Scientist: What surface does this minibinder cover on uracil phosphoribosyltransferase from Bacteroidota?

Target: MIINLSEQNSVVFKFLNELRDKSLQQDSMRFRRNLERLGEIFAYEISKTLNYVDHEVETPLGIAQSRKSNDRIILATILRAGLPMHNGLLNYFDEAGSAFISAYRRHRKDGSFDIKAGYITCPDLDGSTLILIDPMLATGASMKVVLKSLRDYGTPEVIHIVTAIASVDGINYLRGQFPDITIWVGAIDEELTGKSYIVPGLGDAGDLCYGAKLQE

Starting binder: HNGQGPPTEAQLEKHVANFTAAEARQEVRDLKEMIKHTYNPYLKSMLKDVKIDFERLAAMAQAIEDAEAQ

Computed backbone of the complex, before any changes:
Amino acid sequence: MIINLSEQNSVVFKFLNELRDKSLQQDSMRFRRNLERLGEIFAYEISKTLNYVDHEVETPLGIAQSRKSNDRIILATILRAGLPMHNGLLNYFDEAGSAFISAYRRHRKDGSFDIKAGYITCPDLDGSTLILIDPMLATGASMKVVLKSLRDYGTPEVIHIVTAIASVDGINYLRGQFPDITIWVGAIDEELTGKSYIVPGLGDAGDLCYGAKLQE
Amino acid sequence: HNGQGPPTEAQLEKHVANFTAAEARQEVRDLKEMIKHTYNPYLKSMLKDVKIDFERLAAMAQAIEDAEAQ
Repeated sequence: MIINLSEQNSVVFKFLNELRDKSLQQDSMRFRRNLERLGEIFAYEISKTLNYVDHEVETPLGIAQSRKSNDRIILATILRAGLPMHNGLLNYFDEAGSAFISAYRRHRKDGSFDIKAGYITCPDLDGSTLILIDPMLATGASMKVVLKSLRDYGTPEVIHIVTAIASVDGINYLRGQFPDITIWVGAIDEELTGKSYIVPGLGDAGDLCYGAKLQE
Repeated sequence: HNGQGPPTEAQLEKHVANFTAAEARQEVRDLKEMIKHTYNPYLKSMLKDVKIDFERLAAMAQAIEDAEAQ
């Protein structure tokens, strides 16, 4: 299932516009904060899909009839650019476990390359609600590699993907590979460059958050 | 910590094959910048643990590269 926040008018457009605007995005503190704001919005929207049971709360004035979710949430982030959005989700899912992934390209002698999850730290995933976070879903290759590598840590009951901007190609690729996942997007863009940048996209989210790297 | 103990030497050896020493040191620099801009103390602490893992990986990778240069 695909959930696109841009299909309805909301404050999400303000945050996406500020992420995209080539002048406003140069304020890295605001760029990180807007990714965090999107993470907070996705937390609220995803929370509606959880399992709830009846729950009574004792107040100083009586008993409130309420609802409670006991779903165990794991927030998994592809570093670097996923981290502000991870923080936004954690602000609401404040008991969630966390996983961190560093992925990189491995070049072959023939000039081709593959993508590898070079470092993973992850809690037990059995029976969890896994939320995999990367602000840019371009080709989907990194997320496929990460989802396959995370199988070593257990079997989630539910898998969500959370992204700020996705390409049509990246969405279609992941849906073909993992038909049972739910993909949450701020916006969908139609094109990729030859270097797999999303167009019109926003540029390099990692560099906009934290500055340019000295190596590729 | 993420509810798991420190990686075993075997787990670190598996990961070290994925990095040169220079690449692992770049991950440490990236984590320093991420930690600097993380205000949630829980998340900040978890990132510091990841940075320690990459510091260990950098040292292991450097030792392997030094031995291979002989």

Colleague: It covers target strands bearing F100, Y104 and Y119, helices bearing L83 and Y210, and nearby loops. Every structure and outcome here is computed, with nothing measured at the bench. Each mutant is compared with the best design so far, the reference.

Scientist: In binder helix 2, D30 touches target R80 and forms a salt bridge with K213, while E33 rests against target Y210. What does D30Y/E33V do?

Colleague: Predicted affinity holds steady, so the reference stays. Y30 still touches R80 and K213, and V33 meets Y210. The salt bridge seems dispensable, at least in this combination.

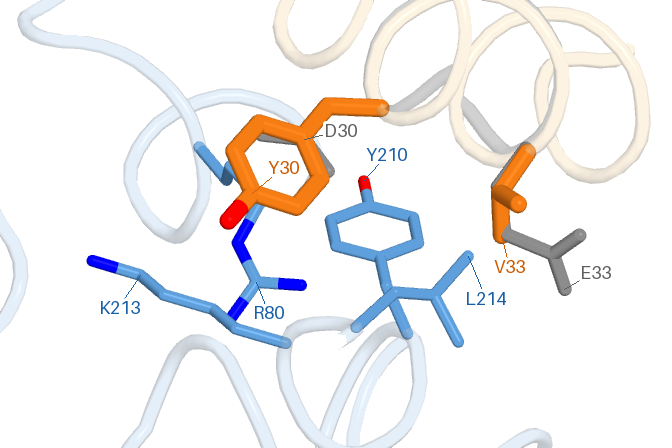
D30Y/E33V beside target R80, Y210, K213 and L214, with old side chains gray, new ones orange and target residues blue. The close-ups each come from a single predicted structure, whose polar contacts are dashed; the discussion ignores those that don't recur across predictions.

Scientist: And K14E/L47W? K14 in helix 1 grazes target D152, and L47 in helix 3 lies against target L83 and F100.

Colleague: That is a large predicted loss. E14 has no lasting contact. W47 keeps both partners, but the binder shifts, gaining contacts near its N-terminus while helix 2 loses several. Tryptophan may be too bulky here, though the swaps aren't tested separately.

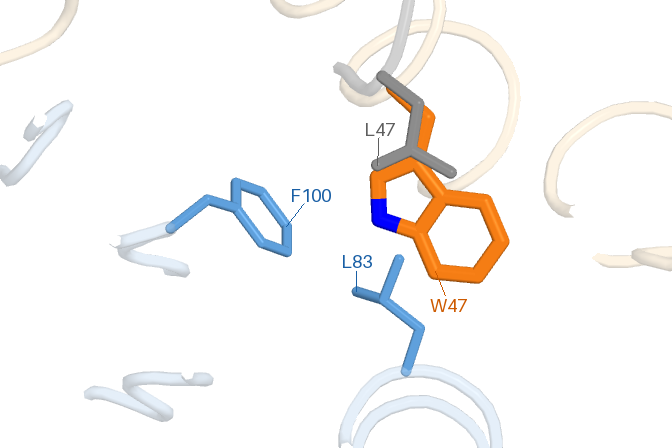
L47W with target L83 and F100.

Scientist: L31 in helix 2 just brushes target L79, and loop residue N40 skims target N87, L90 and N91. How does L31I/N40L fare?

Colleague: It is strongly disfavored by the calculation, which finds no reliable binding arrangement. Such faint contacts don't explain that. Either swap might disturb the binder's own shape.

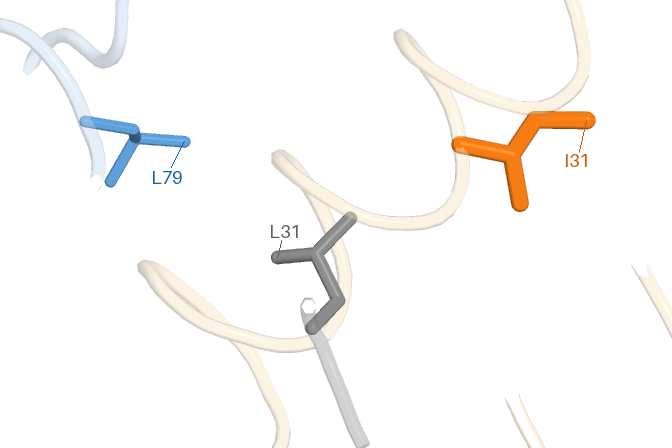
L31I laid onto the reference pose, near target L79.

Scientist: Q4, in the N-terminal loop, hydrogen-bonds to the backbone of target C122. What about Q4H?

Colleague: The prediction is essentially unchanged. H4 leans on target D124 instead, and binder P7 picks up target Y119, perhaps offsetting the lost bond. The swap isn't kept.

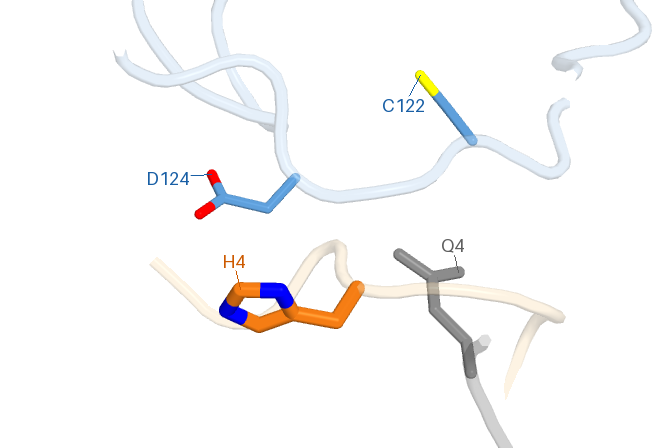
Q4H with target C122 and D124, the old binder laid onto the new pose.

Scientist: V50 in helix 3 contacts target F100 and Y119. What happens with V50A?

Colleague: Predicted affinity decreases. Alanine retains Y119 but loses F100, despite new contacts from binder Y42 and L43 elsewhere. Valine's branches probably fill space between the two rings that a methyl group cannot.

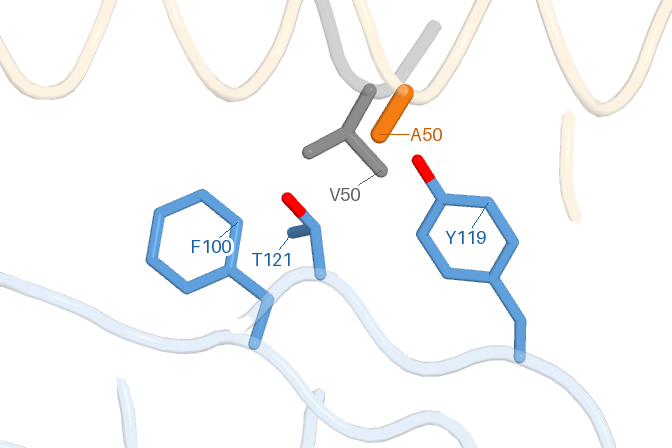
V50A with target F100, Y119 and T121.

Scientist: N18 in helix 1 hydrogen-bonds to target Y104, K116 and the G118 backbone. What if it changes along with the salt-bridging D30, in N18Y/D30Q?

Colleague: The pair is predicted to impair binding. Y18 touches K116 and G118 and bonds through its backbone to target R106, but the old hydrogen bonds disappear. Q30 trades the salt bridge for a hydrogen bond to target R80. Since the earlier D30Y mutant tolerates losing that bridge, I suspect N18Y, though neither swap is isolated.

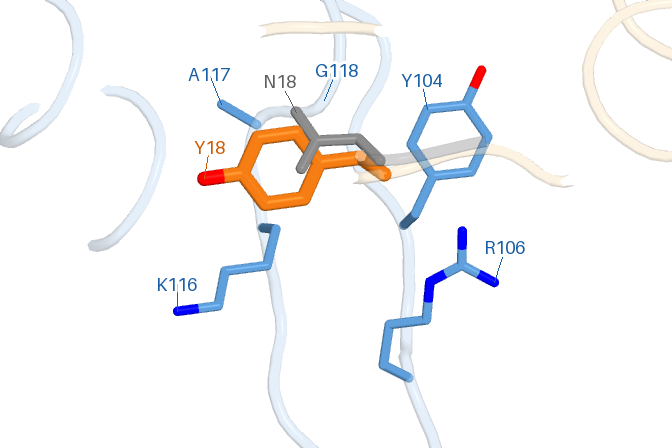
N18Y with target Y104, R106, K116, A117 and G118.

Scientist: M34 in helix 2 nestles among target L79, R80, L83 and Y210. How does M34W compare?

Colleague: Predicted affinity decreases sharply. Tryptophan reaches the same residues, but binder E33 loses target Y210 and binder L43 loses target L83. The rigid ring likely pushes its neighbors away, where flexible methionine can adapt.

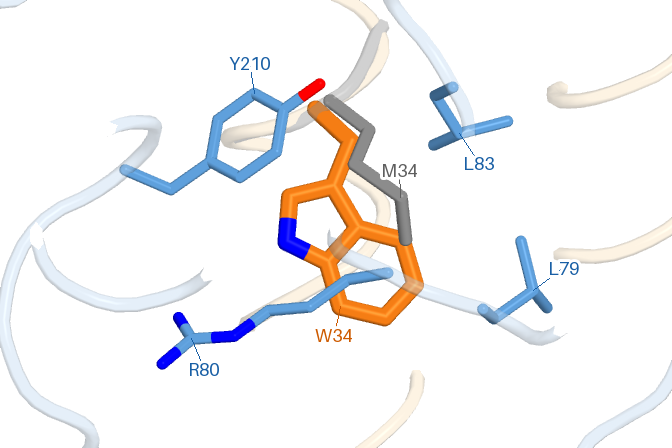
M34W with target L79, R80, L83 and Y210.

Scientist: Further along, H37 hydrogen-bonds to target R32 and sits against both it and Y210. And H37Y?

Colleague: The calculation has no real preference, so histidine stays. Tyrosine keeps both contacts without the hydrogen bond, suggesting that a ring's packing is enough here.

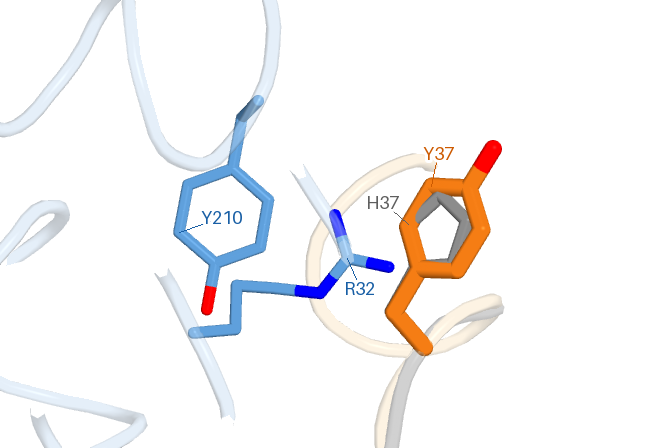
H37Y with target R32 and Y210.

Scientist: H15 in helix 1 touches target Y119 and hydrogen-bonds to the G118 backbone. What does H15F do?

Colleague: It is predicted to improve binding and becomes the reference. F15 lies across target G118, Y119 and I120, and binder P7 gains Y119. Broader nonpolar contact with this strand apparently outweighs the hydrogen bond.

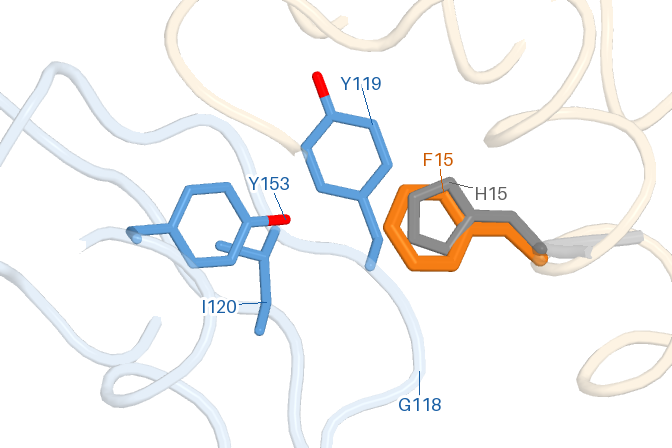
H15F with target G118, Y119, I120 and Y153.

Scientist: L12, in the same helix, has no consistent target contact. What comes of L12M?

Colleague: There is no appreciable predicted change, and it isn't carried forward. M12 also stays off the target. Elsewhere, binder N2 gains target S98 and Q26 gains K213, while P7 loses Y119, with little net effect.

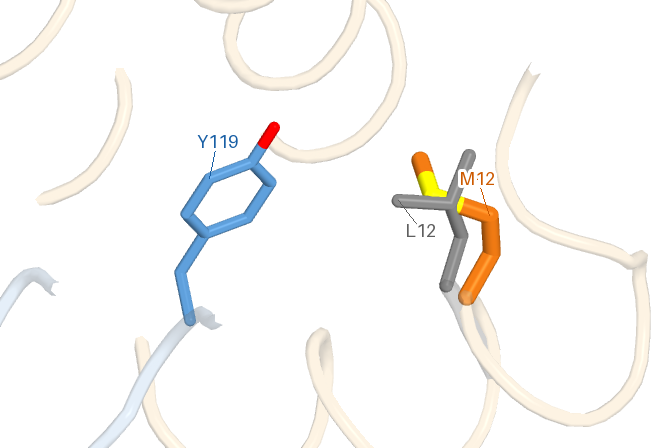
L12M with target Y119.

Scientist: Back to L47, against target L83 and F100. What about L47N?

Colleague: It brings a large predicted loss, with no dependable pose. A polar amide probably suits that hydrophobic patch poorly. Together with the tryptophan mutant, this suggests a need for a medium-sized nonpolar side chain.

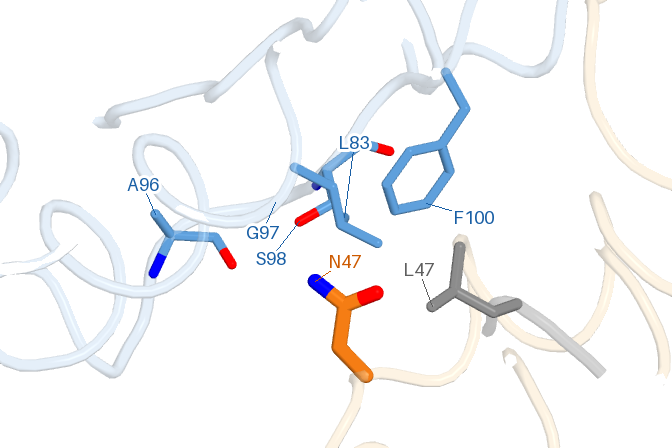
L47N laid onto the reference pose, with target L83, A96, G97, S98 and F100.

Scientist: In the current reference, loop residue Q4 touches target D124, and P7 touches target Y119 and T121. How does Q4N/P7L do?

Colleague: Predicted affinity increases, and both swaps join H15F in the reference. N4 hydrogen-bonds to target T121 and the S98 backbone, while L7 rests on Y119. The shorter amide may help anchor the loop as leucine covers the ring, but the credit can't be divided.

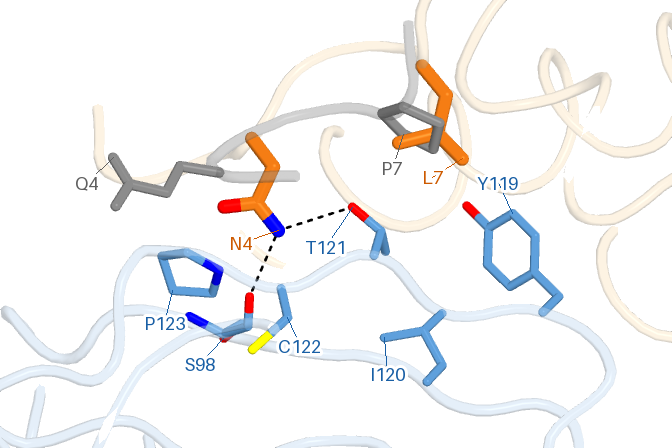
Q4N/P7L with target S98, Y119, I120, T121, C122 and P123, the old binder laid onto the new pose.

Scientist: Loop residue Y39 initially bonds to target E36 and N87, but now has no stable contact. And Y39W?

Colleague: It comes out neutral in the calculation, so tyrosine remains. Tryptophan finds no lasting partner either, which presumably leaves its larger ring unused.

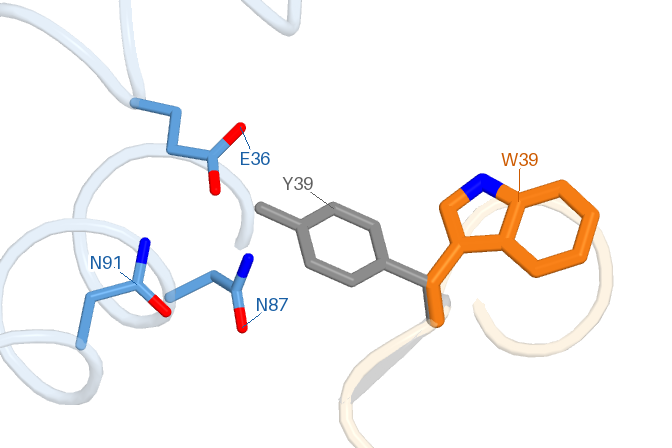
Y39W with target E36, N87 and N91.

Scientist: Loop residue N2 skims the target from D94 to S98, and E33 still meets target Y210. What does N2M/E33R give?

Colleague: Neither a predicted gain nor a loss, and the reference stands. M2 makes no regular contact, and R33 only grazes target Y210 and L214. With valine also tolerated earlier, position 33 seems undemanding about charge.

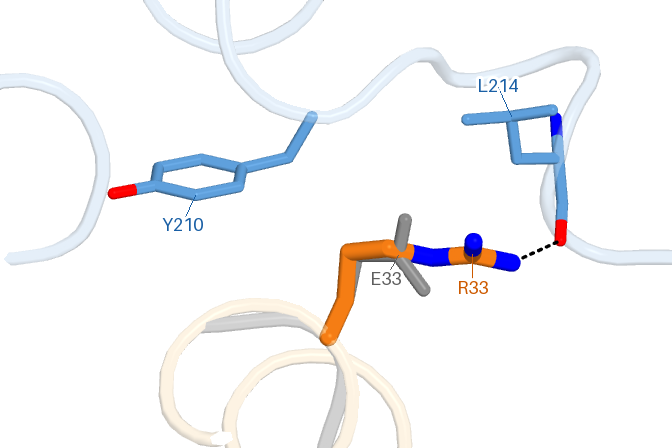
E33R with target Y210 and L214.

Scientist: Q26 in helix 2 lightly touches target K213 and L214. What about Q26R?

Colleague: Predicted affinity stays level, and glutamine is retained. Arginine merely brushes L214, probably too peripheral for its charge to matter.

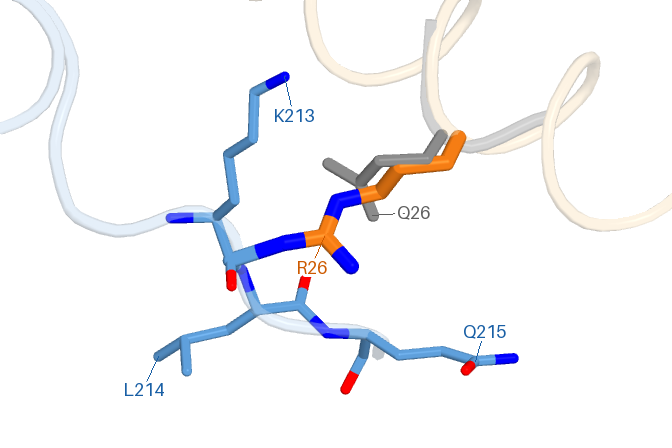
Q26R with target K213, L214 and Q215.

Scientist: A22, also in helix 2, is just within reach of target E216. How does A22L fare?

Colleague: Modelled binding is about the same, so alanine stays. Leucine makes fuller contact with E216, but a nonpolar group likely gains little against a charged residue at the chain's end.

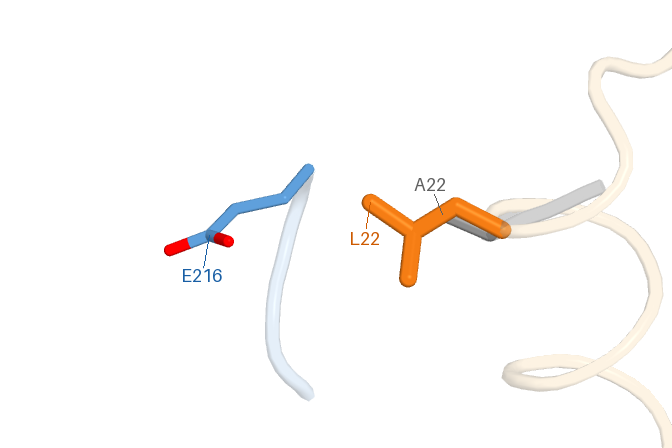
A22L with target E216.

Scientist: Which design comes out best overall?

Colleague: The one carrying Q4N/P7L/H15F, with a confidently modelled interface and a large predicted gain over the start.

Its sequence: HNGNGPLTEAQLEKFVANFTAAEARQEVRDLKEMIKHTYNPYLKSMLKDVKIDFERLAAMAQAIEDAEAQ

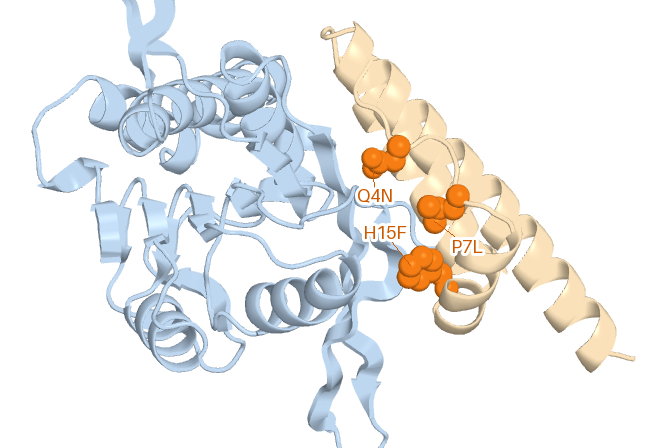
The final complex, with the target pale blue, the binder pale orange and side chains that differ from the start as orange spheres.

Scientist: So what does this target want from a binder?

Colleague: The predictions favor well-fitted hydrophobic side chains: flexible methionine at binder position 34 against target L83 and Y210, leucine at 47 against L83 and F100, valine at 50 between F100 and Y119, and phenylalanine at 15 along G118 to I120. Binder F19, L43, M46 and F54 extend that surface, though they go untested. Small amides at 4 and 18 supply hydrogen bonds, and leucine at 7 covers target Y119, with support only from paired swaps.

Binder position 37 accepts either ring tried, while 30, 33 and the fringe positions 2, 12, 22, 26 and 39 tolerate change without a predicted gain. The calculation argues against bulk at 34 and probably 47, polarity at 47, shrinking 50, and the L31I/N40L pair.